Scientist: The target is a bacterial hemerythrin, from a family of oxygen-binding iron proteins. What is the site like?

Colleague: It is mostly helical, with exposed valine and isoleucine side chains bordered by polar residues and the target's N-terminus.

Scientist: Here is the target sequence: MKKIEWTPSLAVGIDSIDKQHQELFRRIGDLLDACNEGHGQEAISEVLRFLENYVADHFGNEEKLMEKYQYPDTMFHKGQHVAFIDKFTELKTKLEANGPSVPLVVGINIHVVKWLNDHILRVDRLLGRFLQEKGVS

And here is the starting minibinder, 76 residues long: MTSKEFLEIAMFRTLDLLRKQLQGKSEEEREEIIEEAEEEFEENAFEYLDEGDAEDVIFAFREYLEEIREEFERMQ

Co-folded model of the target and the binder:
Amino acid sequence: MKKIEWTPSLAVGIDSIDKQHQELFRRIGDLLDACNEGHGQEAISEVLRFLENYVADHFGNEEKLMEKYQYPDTMFHKGQHVAFIDKFTELKTKLEANGPSVPLVVGINIHVVKWLNDHILRVDRLLGRFLQEKGVS
Amino acid sequence: MTSKEFLEIAMFRTLDLLRKQLQGKSEEEREEIIEEAEEEFEENAFEYLDEGDAEDVIFAFREYLEEIREEFERMQ
């Protein structure tokens, strides 16, 4: 079965961003595996907290680069980050309130992983191309 | 990856989750869990795919769910 993981085809060409994307996929995989394997709510909440913090740090890194280099599409890109954080917070709140249920885990598999893949391919690659033109590696 | 391919991966993750969560459950409990998963997955399929692709993925999912039902019936 094909696994959801970072591959070189997702590279955006900026070392710090590509490294963080690799770690995001790993942490999302850990969350999904903990949910699928029936780990206790405390263990799942710990994985979720680490993922949440890492997502915030990653978006912060991208936003700092956008500001530093005056990326023209900054407002659109930040809007995408806000939308994800809102959705992630909703899923986190439900998981913490009710624990992992089949409907919630199905939603995480579809909404979190698909969003990240689409964001990298459509939005982060444009940023990466822009930064490369500015000499960032 | 196309949206259809992504939903197919999510389908197999869902089936794996169901096999684990159905262990030790009564027939009534298993059916409740399966029905909840089916409803959620089908709603997402129609949200993310056009009608034809959604129907294809949902058909495959339902066939796998029937295999799971039969598997757990044989354990009784």
């Amino acid at each position: 079965m094909k696994k959801i993981e970072w591959t070189p085809s997702l590279a955006v060409g900026i070392d710090s961003i590509d490294k963080q994307h690799q770690e995001l996929f790993r942490r999302i995989g850990d969350l999904l595996d903990a949910c699928n394997e029936g780990h206790g709510q405390e263990a799942i909440s710990e994985v979720l907290r680490f993922l949440e913090n890492y997502v915030a740090d990653h978006f912060g890194n991208e936003e700092k680069l956008m500001e530093k280099y005056q990326y023209p599409d900054t407002m659109f890109h930040k809007g995408q980050h806000v939308a994800f954080i809102d959705k992630f917070t909703e899923l986190k709140t439900k998981l913490e309130a009710n624990g992992p249920s089949v409907p919630l885990v199905v939603g995480i598999n579809i909404h979190v992983v698909k969003w990240l893949n689409d964001h990298i391919l459509r939005v982060d690659r444009l940023l990466g191309r822009f930064l490369q033109e500015k000499g960032v590696s | 990856m196309t949206s259809k391919e992504f939903l197919e991966i999510a389908m197999f993750r869902t089936l794996d989750l169901l096999r684990k969560q159905l262990q030790g459950k009564s027939e009534e409990e298993r059916e409740e869990i399966i029905e909840e998963a089916e409803e959620e997955f089908e709603e997402n399929a129609f949200e993310y795919l056009d009608e034809g692709d959604a129907e294809d993925v949902i058909f495959a999912f339902r066939e796998y769910l029937e295999e799971i039902r039969e598997e757990f019936e044989r354990m009784q």

How do they meet?

Colleague: The binder's first two helices lie across target Val102, Val106 and Ile110, with target Asn36 toward one end and Lys114 toward the other. All structures and effects here come from comparing computed models, not from measurements. Each variant is built on the best design so far, the incumbent, and judged against it.

Scientist: What does L17V/F41A do?

Colleague: Binder Leu17, on helix 1, touches target Asn36, Val102 and Val105, while Phe41, on helix 2, covers target Ile110. Predicted affinity falls sharply, and no reliable arrangement emerges. Shrinking both side chains probably removes too much hydrophobic contact.

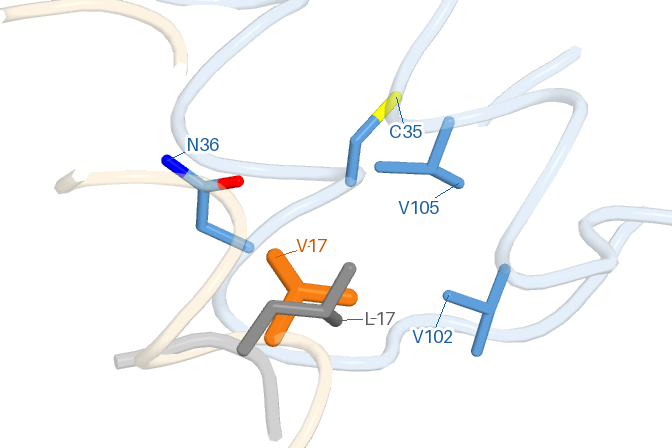
L17V is shown near target Asn36, Val102 and Val105, with the old side chain gray, the new one orange and target residues blue. Here and below, any dashes link polar atoms that lie close in one sampled model; the text counts only contacts that most of the models share.

Scientist: And S3Y/Y48L?

Colleague: Binder Ser3 grazes target Lys114. Binder Tyr48 rests on target Ile110, His111 and Lys114, hydrogen-bonding to the histidine. Predicted binding is about unchanged. Leu48 keeps only the lysine contact, while Tyr3 meets target Asn117 and hydrogen-bonds to Asp118, so gain and loss may cancel.

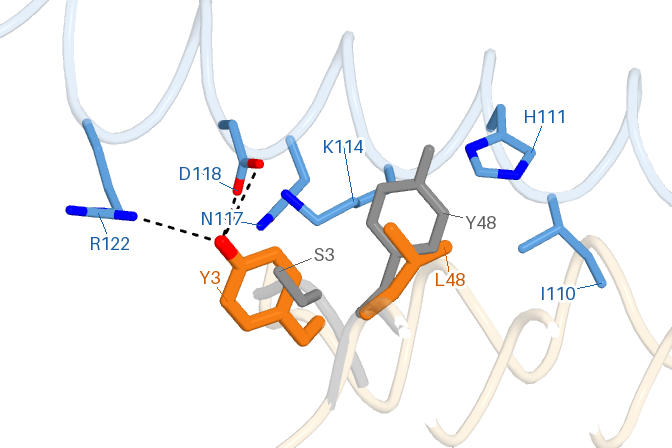
S3Y/Y48L appears near target His111, Lys114, Asn117 and Asp118, with the old binder overlaid on the new pose.

Scientist: What about A10L/F12Y/L18K, all on helix 1?

Colleague: Binder Ala10, Phe12 and Leu18 touch target Ile110, Met1 and Val102, respectively. This is a far poorer predicted binder, with no dependable placement. Leucine may crowd the space alanine fits, and lysine may bring a charge against nonpolar surface.

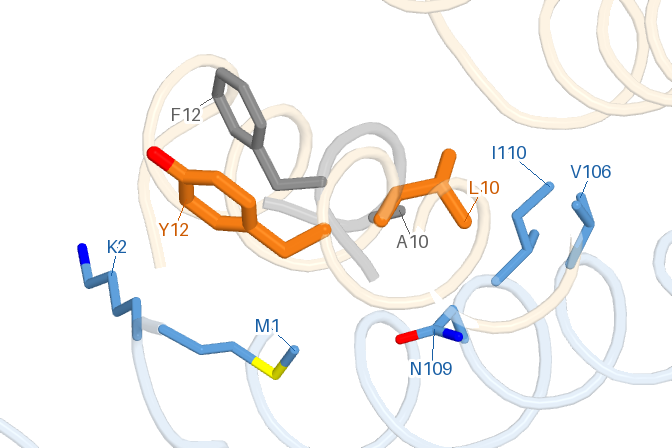
A10L and F12Y are drawn with target Met1, Val106 and Ile110.

Scientist: How does E40L/Y48F fare?

Colleague: On helix 2, binder Glu40 lies against target Pro103 and Val106, and Tyr48 has its hydrogen bond to target His111. The variant scores level with the incumbent. Both new residues keep the old packing partners, though Phe48 loses the bond, suggesting that the hydroxyl is dispensable here.

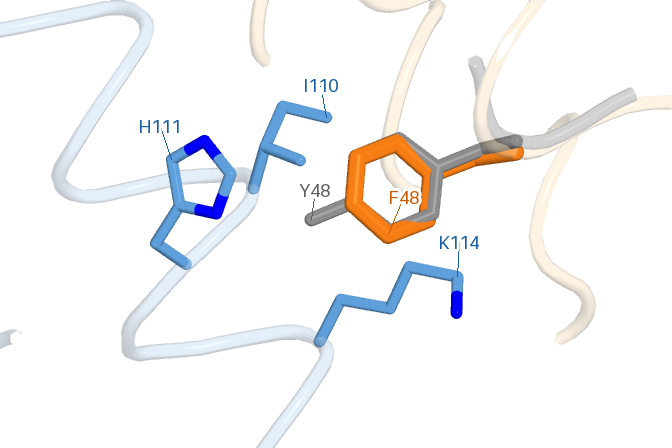
Y48F is shown beside target Ile110, His111 and Lys114.

Scientist: What happens with I9Y/T14N?

Colleague: Binder Ile9 contacts target Lys2 and Ile4, and Thr14 sits on target Val106. The pair is predicted to impair binding severely, leaving the docking uncertain. Asparagine may be too polar for that valine, or tyrosine too bulky beside the N-terminus.

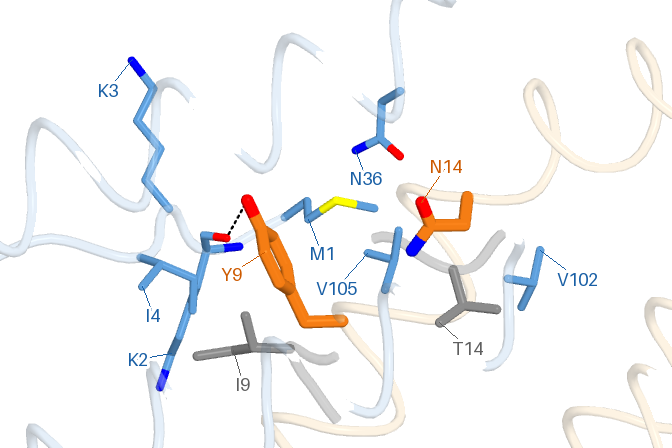
I9Y/T14N is shown with target Lys2, Ile4, Val102 and Val105.

Scientist: And S3P/F12Q?

Colleague: Binder Ser3 brushes target Lys114, and Phe12 leans on target Met1. Predicted affinity holds steady. Neither replacement keeps a consistent target contact, so the original contacts probably contribute little.

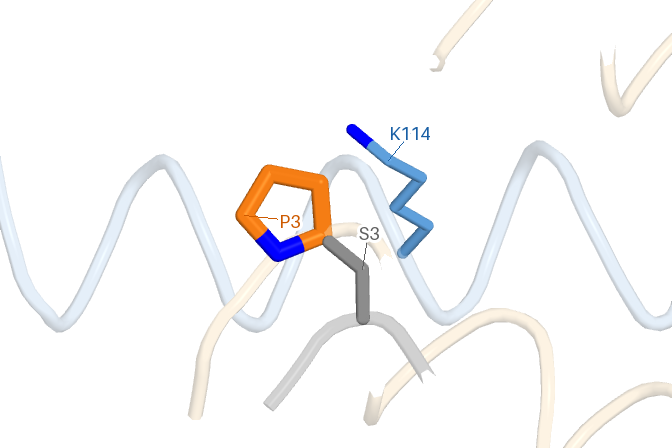
S3P appears next to target Lys114.

Scientist: What does A10H/R13Y do?

Colleague: Binder Ala10 faces target Ile110. Binder Arg13 touches target Leu32, forms a salt bridge with Asp33 and has a backbone hydrogen bond with Asn36. The variant scores far below the incumbent and cannot be placed reliably. Crowding at position 10 or losing the arginine's charge could each explain it.

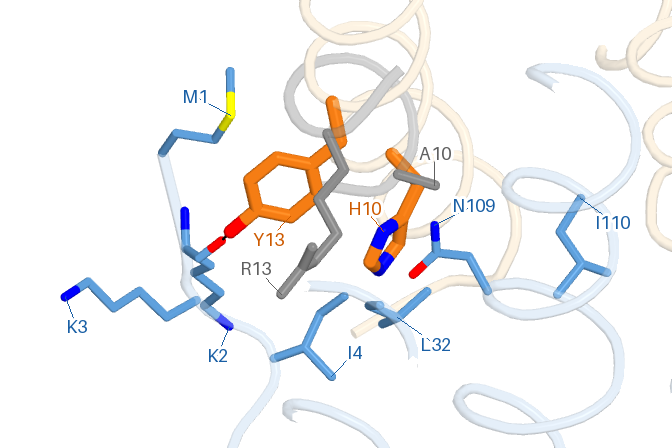
A10H/R13Y is drawn among target Ile4, Leu32, Asn109 and Ile110.

Scientist: How about F6Y/I9Q/A10F?

Colleague: Binder Phe6 lies on target Ile4, Val113 and Lys114, Ile9 on target Lys2 and Ile4, and Ala10 on target Ile110. Predicted affinity drops steeply, with no trustworthy pose. Each enlargement of Ala10 has accompanied a large loss, which suggests limited room, although none is isolated.

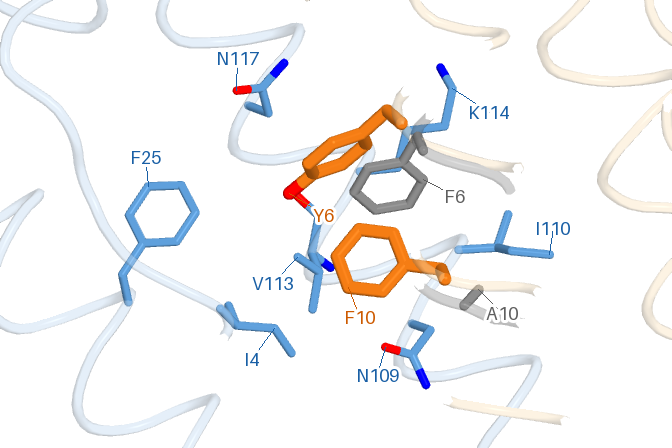
F6Y and A10F are shown with target Ile4, Ile110, Val113 and Lys114.

Scientist: And L17F/L18F?

Colleague: Both binder leucines touch target Val102, and Leu17 also reaches target Asn36 and Val105. This is a poorer predicted binder, and its placement is unresolved. Two adjacent rigid rings may fit badly here. The starting design remains the incumbent.

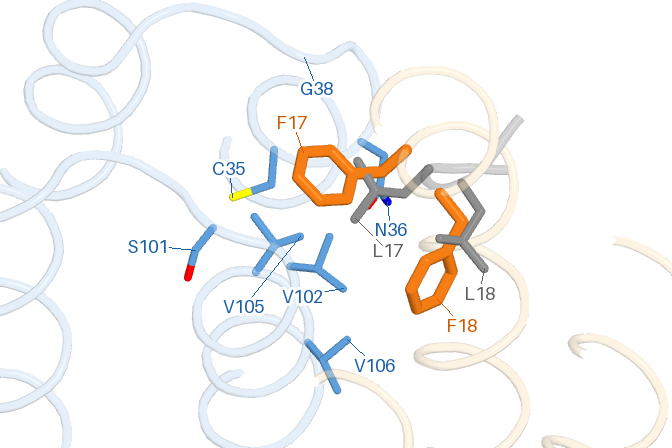
L17F/L18F appears near target Asn36, Val102 and Val105.

Scientist: What about I9D/L17Y/K20N?

Colleague: Binder Ile9 touches target Lys2 and Ile4, Leu17 meets target Asn36, Val102 and Val105, and Lys20 skims target Asn36 and Glu37. Predicted affinity rises greatly, and this becomes the incumbent. Tyr17 keeps leucine's partners, Asn20 hydrogen-bonds to the backbone of target Asn36, and Asp9 lies against target Lys2. Fuller packing, the new bond and complementary charge may all help. Evidently position 17 can hold a ring, at least with Leu18 retained.

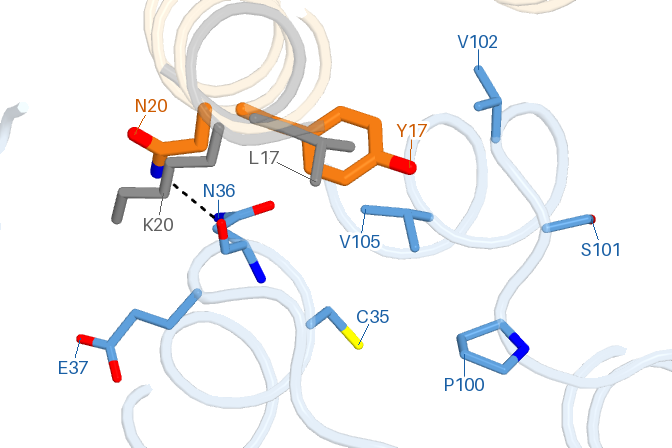
L17Y and K20N are shown with target Asn36, Glu37, Val102 and Val105.

Scientist: How does S3D/E73A compare?

Colleague: Binder Ser3 now hydrogen-bonds to target Lys114, while Glu73, on helix 3, has no lasting target contact. The pair is predicted to improve binding, and both mutations are carried forward. Asp3 forms a salt bridge with that lysine, and Ala73 stays off the interface. The charge pairing is the likelier cause, though it is not tested alone.

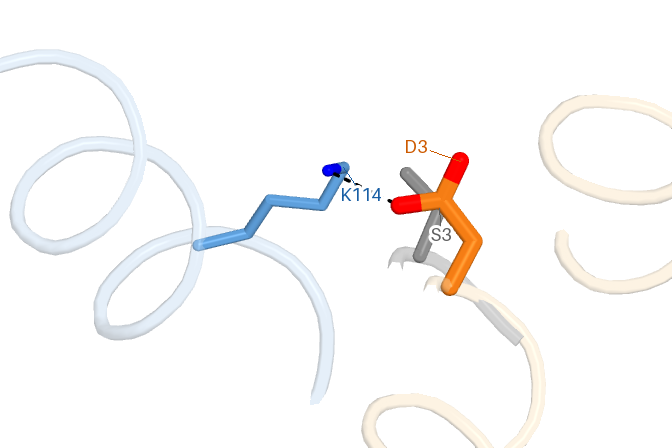
S3D is drawn beside target Lys114.

Scientist: What happens with F6H/E36A/F41L?

Colleague: Binder Phe6 touches target Val113 and Lys114, Glu36 touches target Val102, and Phe41 covers target Ile110. The variant scores far below the incumbent. His6 hydrogen-bonds to target Asn117 and Ala36 meets target Pro103, but Leu41 hardly reaches the surface and binder Asn20 loses its bond. Thinner packing along helix 2 may be responsible.

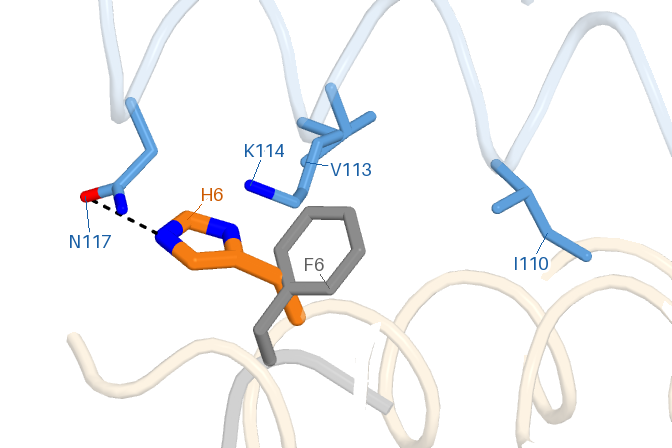
F6H is shown with target Val113, Lys114 and Asn117.

Scientist: And F6Q/T14V?

Colleague: Binder Phe6 again starts on target Val113 and Lys114, with Thr14 on target Val106. This is a better predicted binder and the new incumbent. Gln6 lies along target Lys114 and hydrogen-bonds to Asn117, while Val14 touches target Val106 and Asn109. Valine swaps threonine's hydroxyl for a methyl, which plausibly suits a hydrophobic neighbor. The bond may help too, but His6 made one in a losing variant.

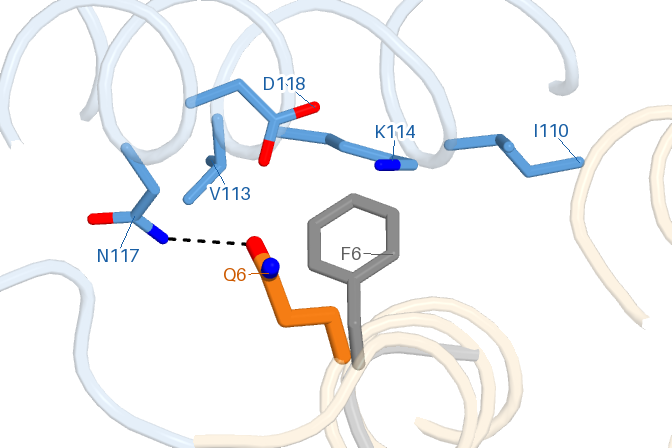
F6Q is shown with target Val113, Lys114 and Asn117.

Scientist: What does I33Y/F41M do?

Colleague: On helix 2, binder Ile33 only grazes target Val102, and Phe41 rests on target Ile110. Predicted affinity falls. Tyr33 remains marginal, Met41 moves to target Val106, and binder Ala10 also loses target Ile110. Uncovering that isoleucine is a likely cost.

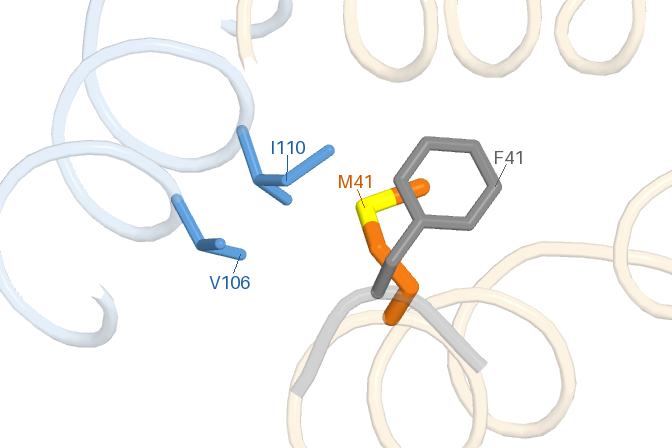
F41M appears beside target Val106 and Ile110.

Scientist: How about V14A/E40W?

Colleague: Binder Val14 contacts target Val106 and Asn109, and Glu40 contacts target Pro103 and Val106. These mutations are predicted to impair binding greatly. Trp40 adds target Val102, but Ala14 makes only glancing contacts and binder Gln6 loses its hydrogen bond. Alanine may leave a gap, or the bulky tryptophan may disturb how the helices sit.

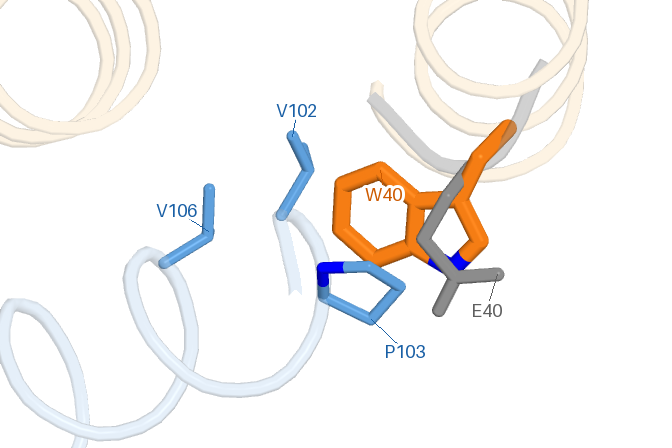
E40W is drawn with target Val102, Pro103 and Val106, the old binder superimposed on the new pose.

Scientist: And R13E/F41L?

Colleague: Binder Arg13 now lies against target Ile4, Leu32 and Asn109, hydrogen-bonding to the asparagine's backbone, and Phe41 sits on target Ile110. The result is a much poorer predicted binder. Glu13 keeps only the packing on target Asn109, and Leu41 has no stable contact. Glutamate is shorter and cannot donate arginine's bond, so lost reach at both positions may matter.

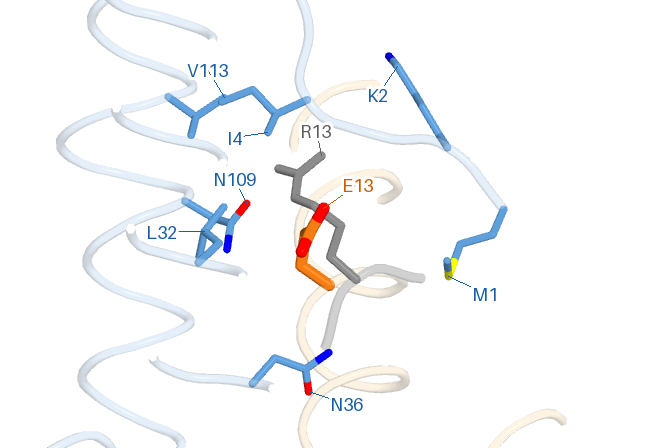
R13E is shown among target Ile4, Leu32 and Asn109.

Scientist: What about Q6Y/E40D?

Colleague: Binder Gln6 touches target Lys114 and bonds to Asn117, while Glu40 spans target Pro103 and Val106. Predicted affinity falls a long way. Tyr6 still bonds to the asparagine, and Asp40 trades target Val106 for Val102. The binder shifts, losing Leu7's contact with target Ile110 and Asp9's salt bridge to target Lys2. That displacement may explain the loss, and either mutation could cause it.

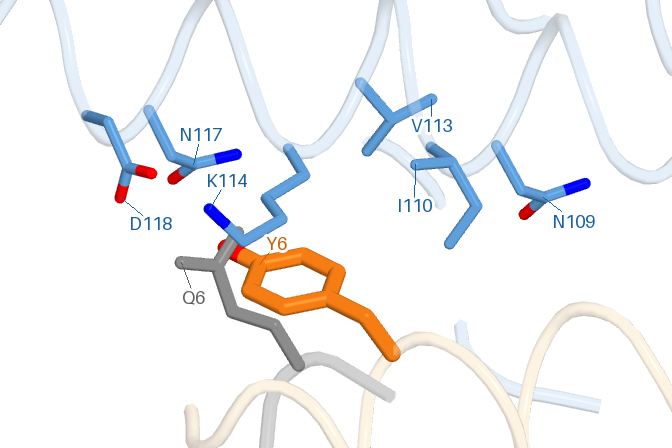
Q6Y appears with target Val113, Lys114 and Asn117.

Scientist: How does I33L/E36K fare?

Colleague: Binder Ile33 skims target Val102, and Glu36 rests against the same valine. The variant scores far below the incumbent. Leu33 loses contact and Lys36 moves to target Pro103. Farther away, binder Gln6 loses its bond and Ala10 leaves target Ile110. The charge reversal may unsettle the fit, but the local contacts do not explain so large a drop.

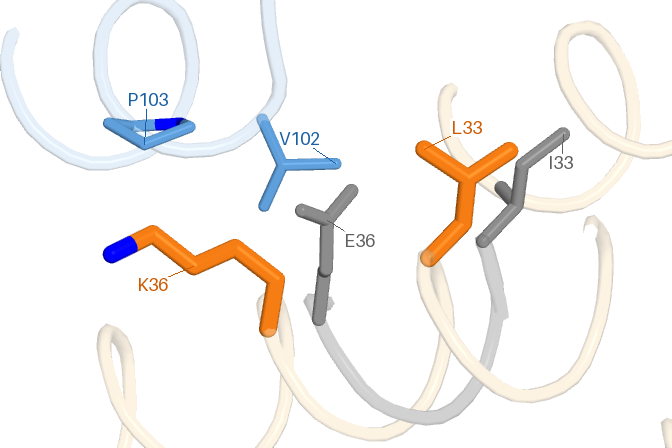
I33L/E36K is drawn beside target Val102 and Pro103.

Scientist: And E36D/F41Q?

Colleague: Binder Glu36 touches target Val102, and Phe41 touches target Ile110. The pair is predicted to impair binding substantially. Asp36 loses steady contact, and Gln41 only brushes target Val106. A shorter acid and a polar replacement for the ring probably leave the hydrophobic surface less covered.

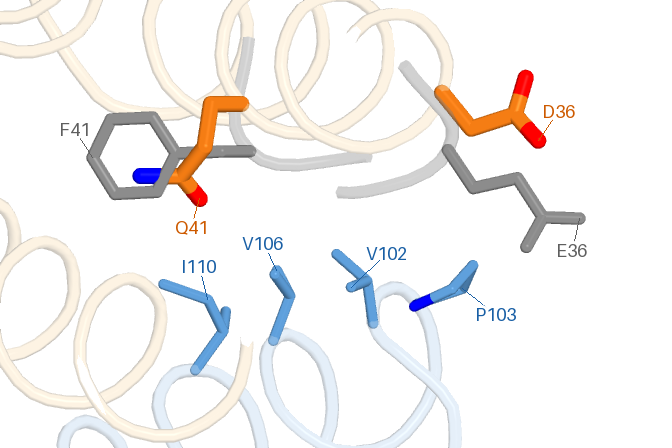
E36D/F41Q is shown with target Val102, Val106 and Ile110.

Scientist: Which design comes out best overall?

Colleague: The one carrying S3D/F6Q/I9D/T14V/L17Y/K20N/E73A. It is a far better predicted binder than the start, with a confidently modelled interface. Its sequence is: MTDKEQLEDAMFRVLDYLRNQLQGKSEEEREEIIEEAEEEFEENAFEYLDEGDAEDVIFAFREYLEEIREEFARMQ

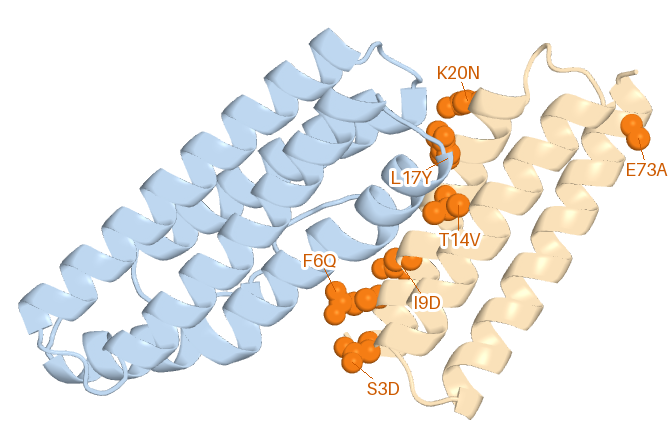
The whole final complex has the target in pale blue, the binder in pale orange and the side chains that differ from the start as orange spheres.

Scientist: So what does this target want from a binder?

Colleague: The predictions favor close coverage of target Val102, Val105, Val106 and Ile110. Binder helix 1 supplies Leu7, a small Ala10, a nonpolar Val14 and an aromatic Tyr17. Helix 2 adds the rings of Phe41 and Tyr48, plus Glu36 and Glu40, whose carbon chains probably provide useful reach.

Around that core, they favor matched polar groups: binder Asp3 with target Lys114 and Arg122, Asp9 with target Lys2, Gln6 with target Asn117, and Asn44 with target His111. Binder Arg13 and Asn20 hydrogen-bond to the target backbone at Asn109 and Asn36. Binder position 12 and the hydroxyl of Tyr48 appear more forgiving.

Because the mutations come in groups, each preference is an inference. With that caution, the predictions argue against enlarging binder Ala10, replacing Arg13 or Phe41, shrinking positions 14 or 17, and shortening Glu36 or reversing its charge.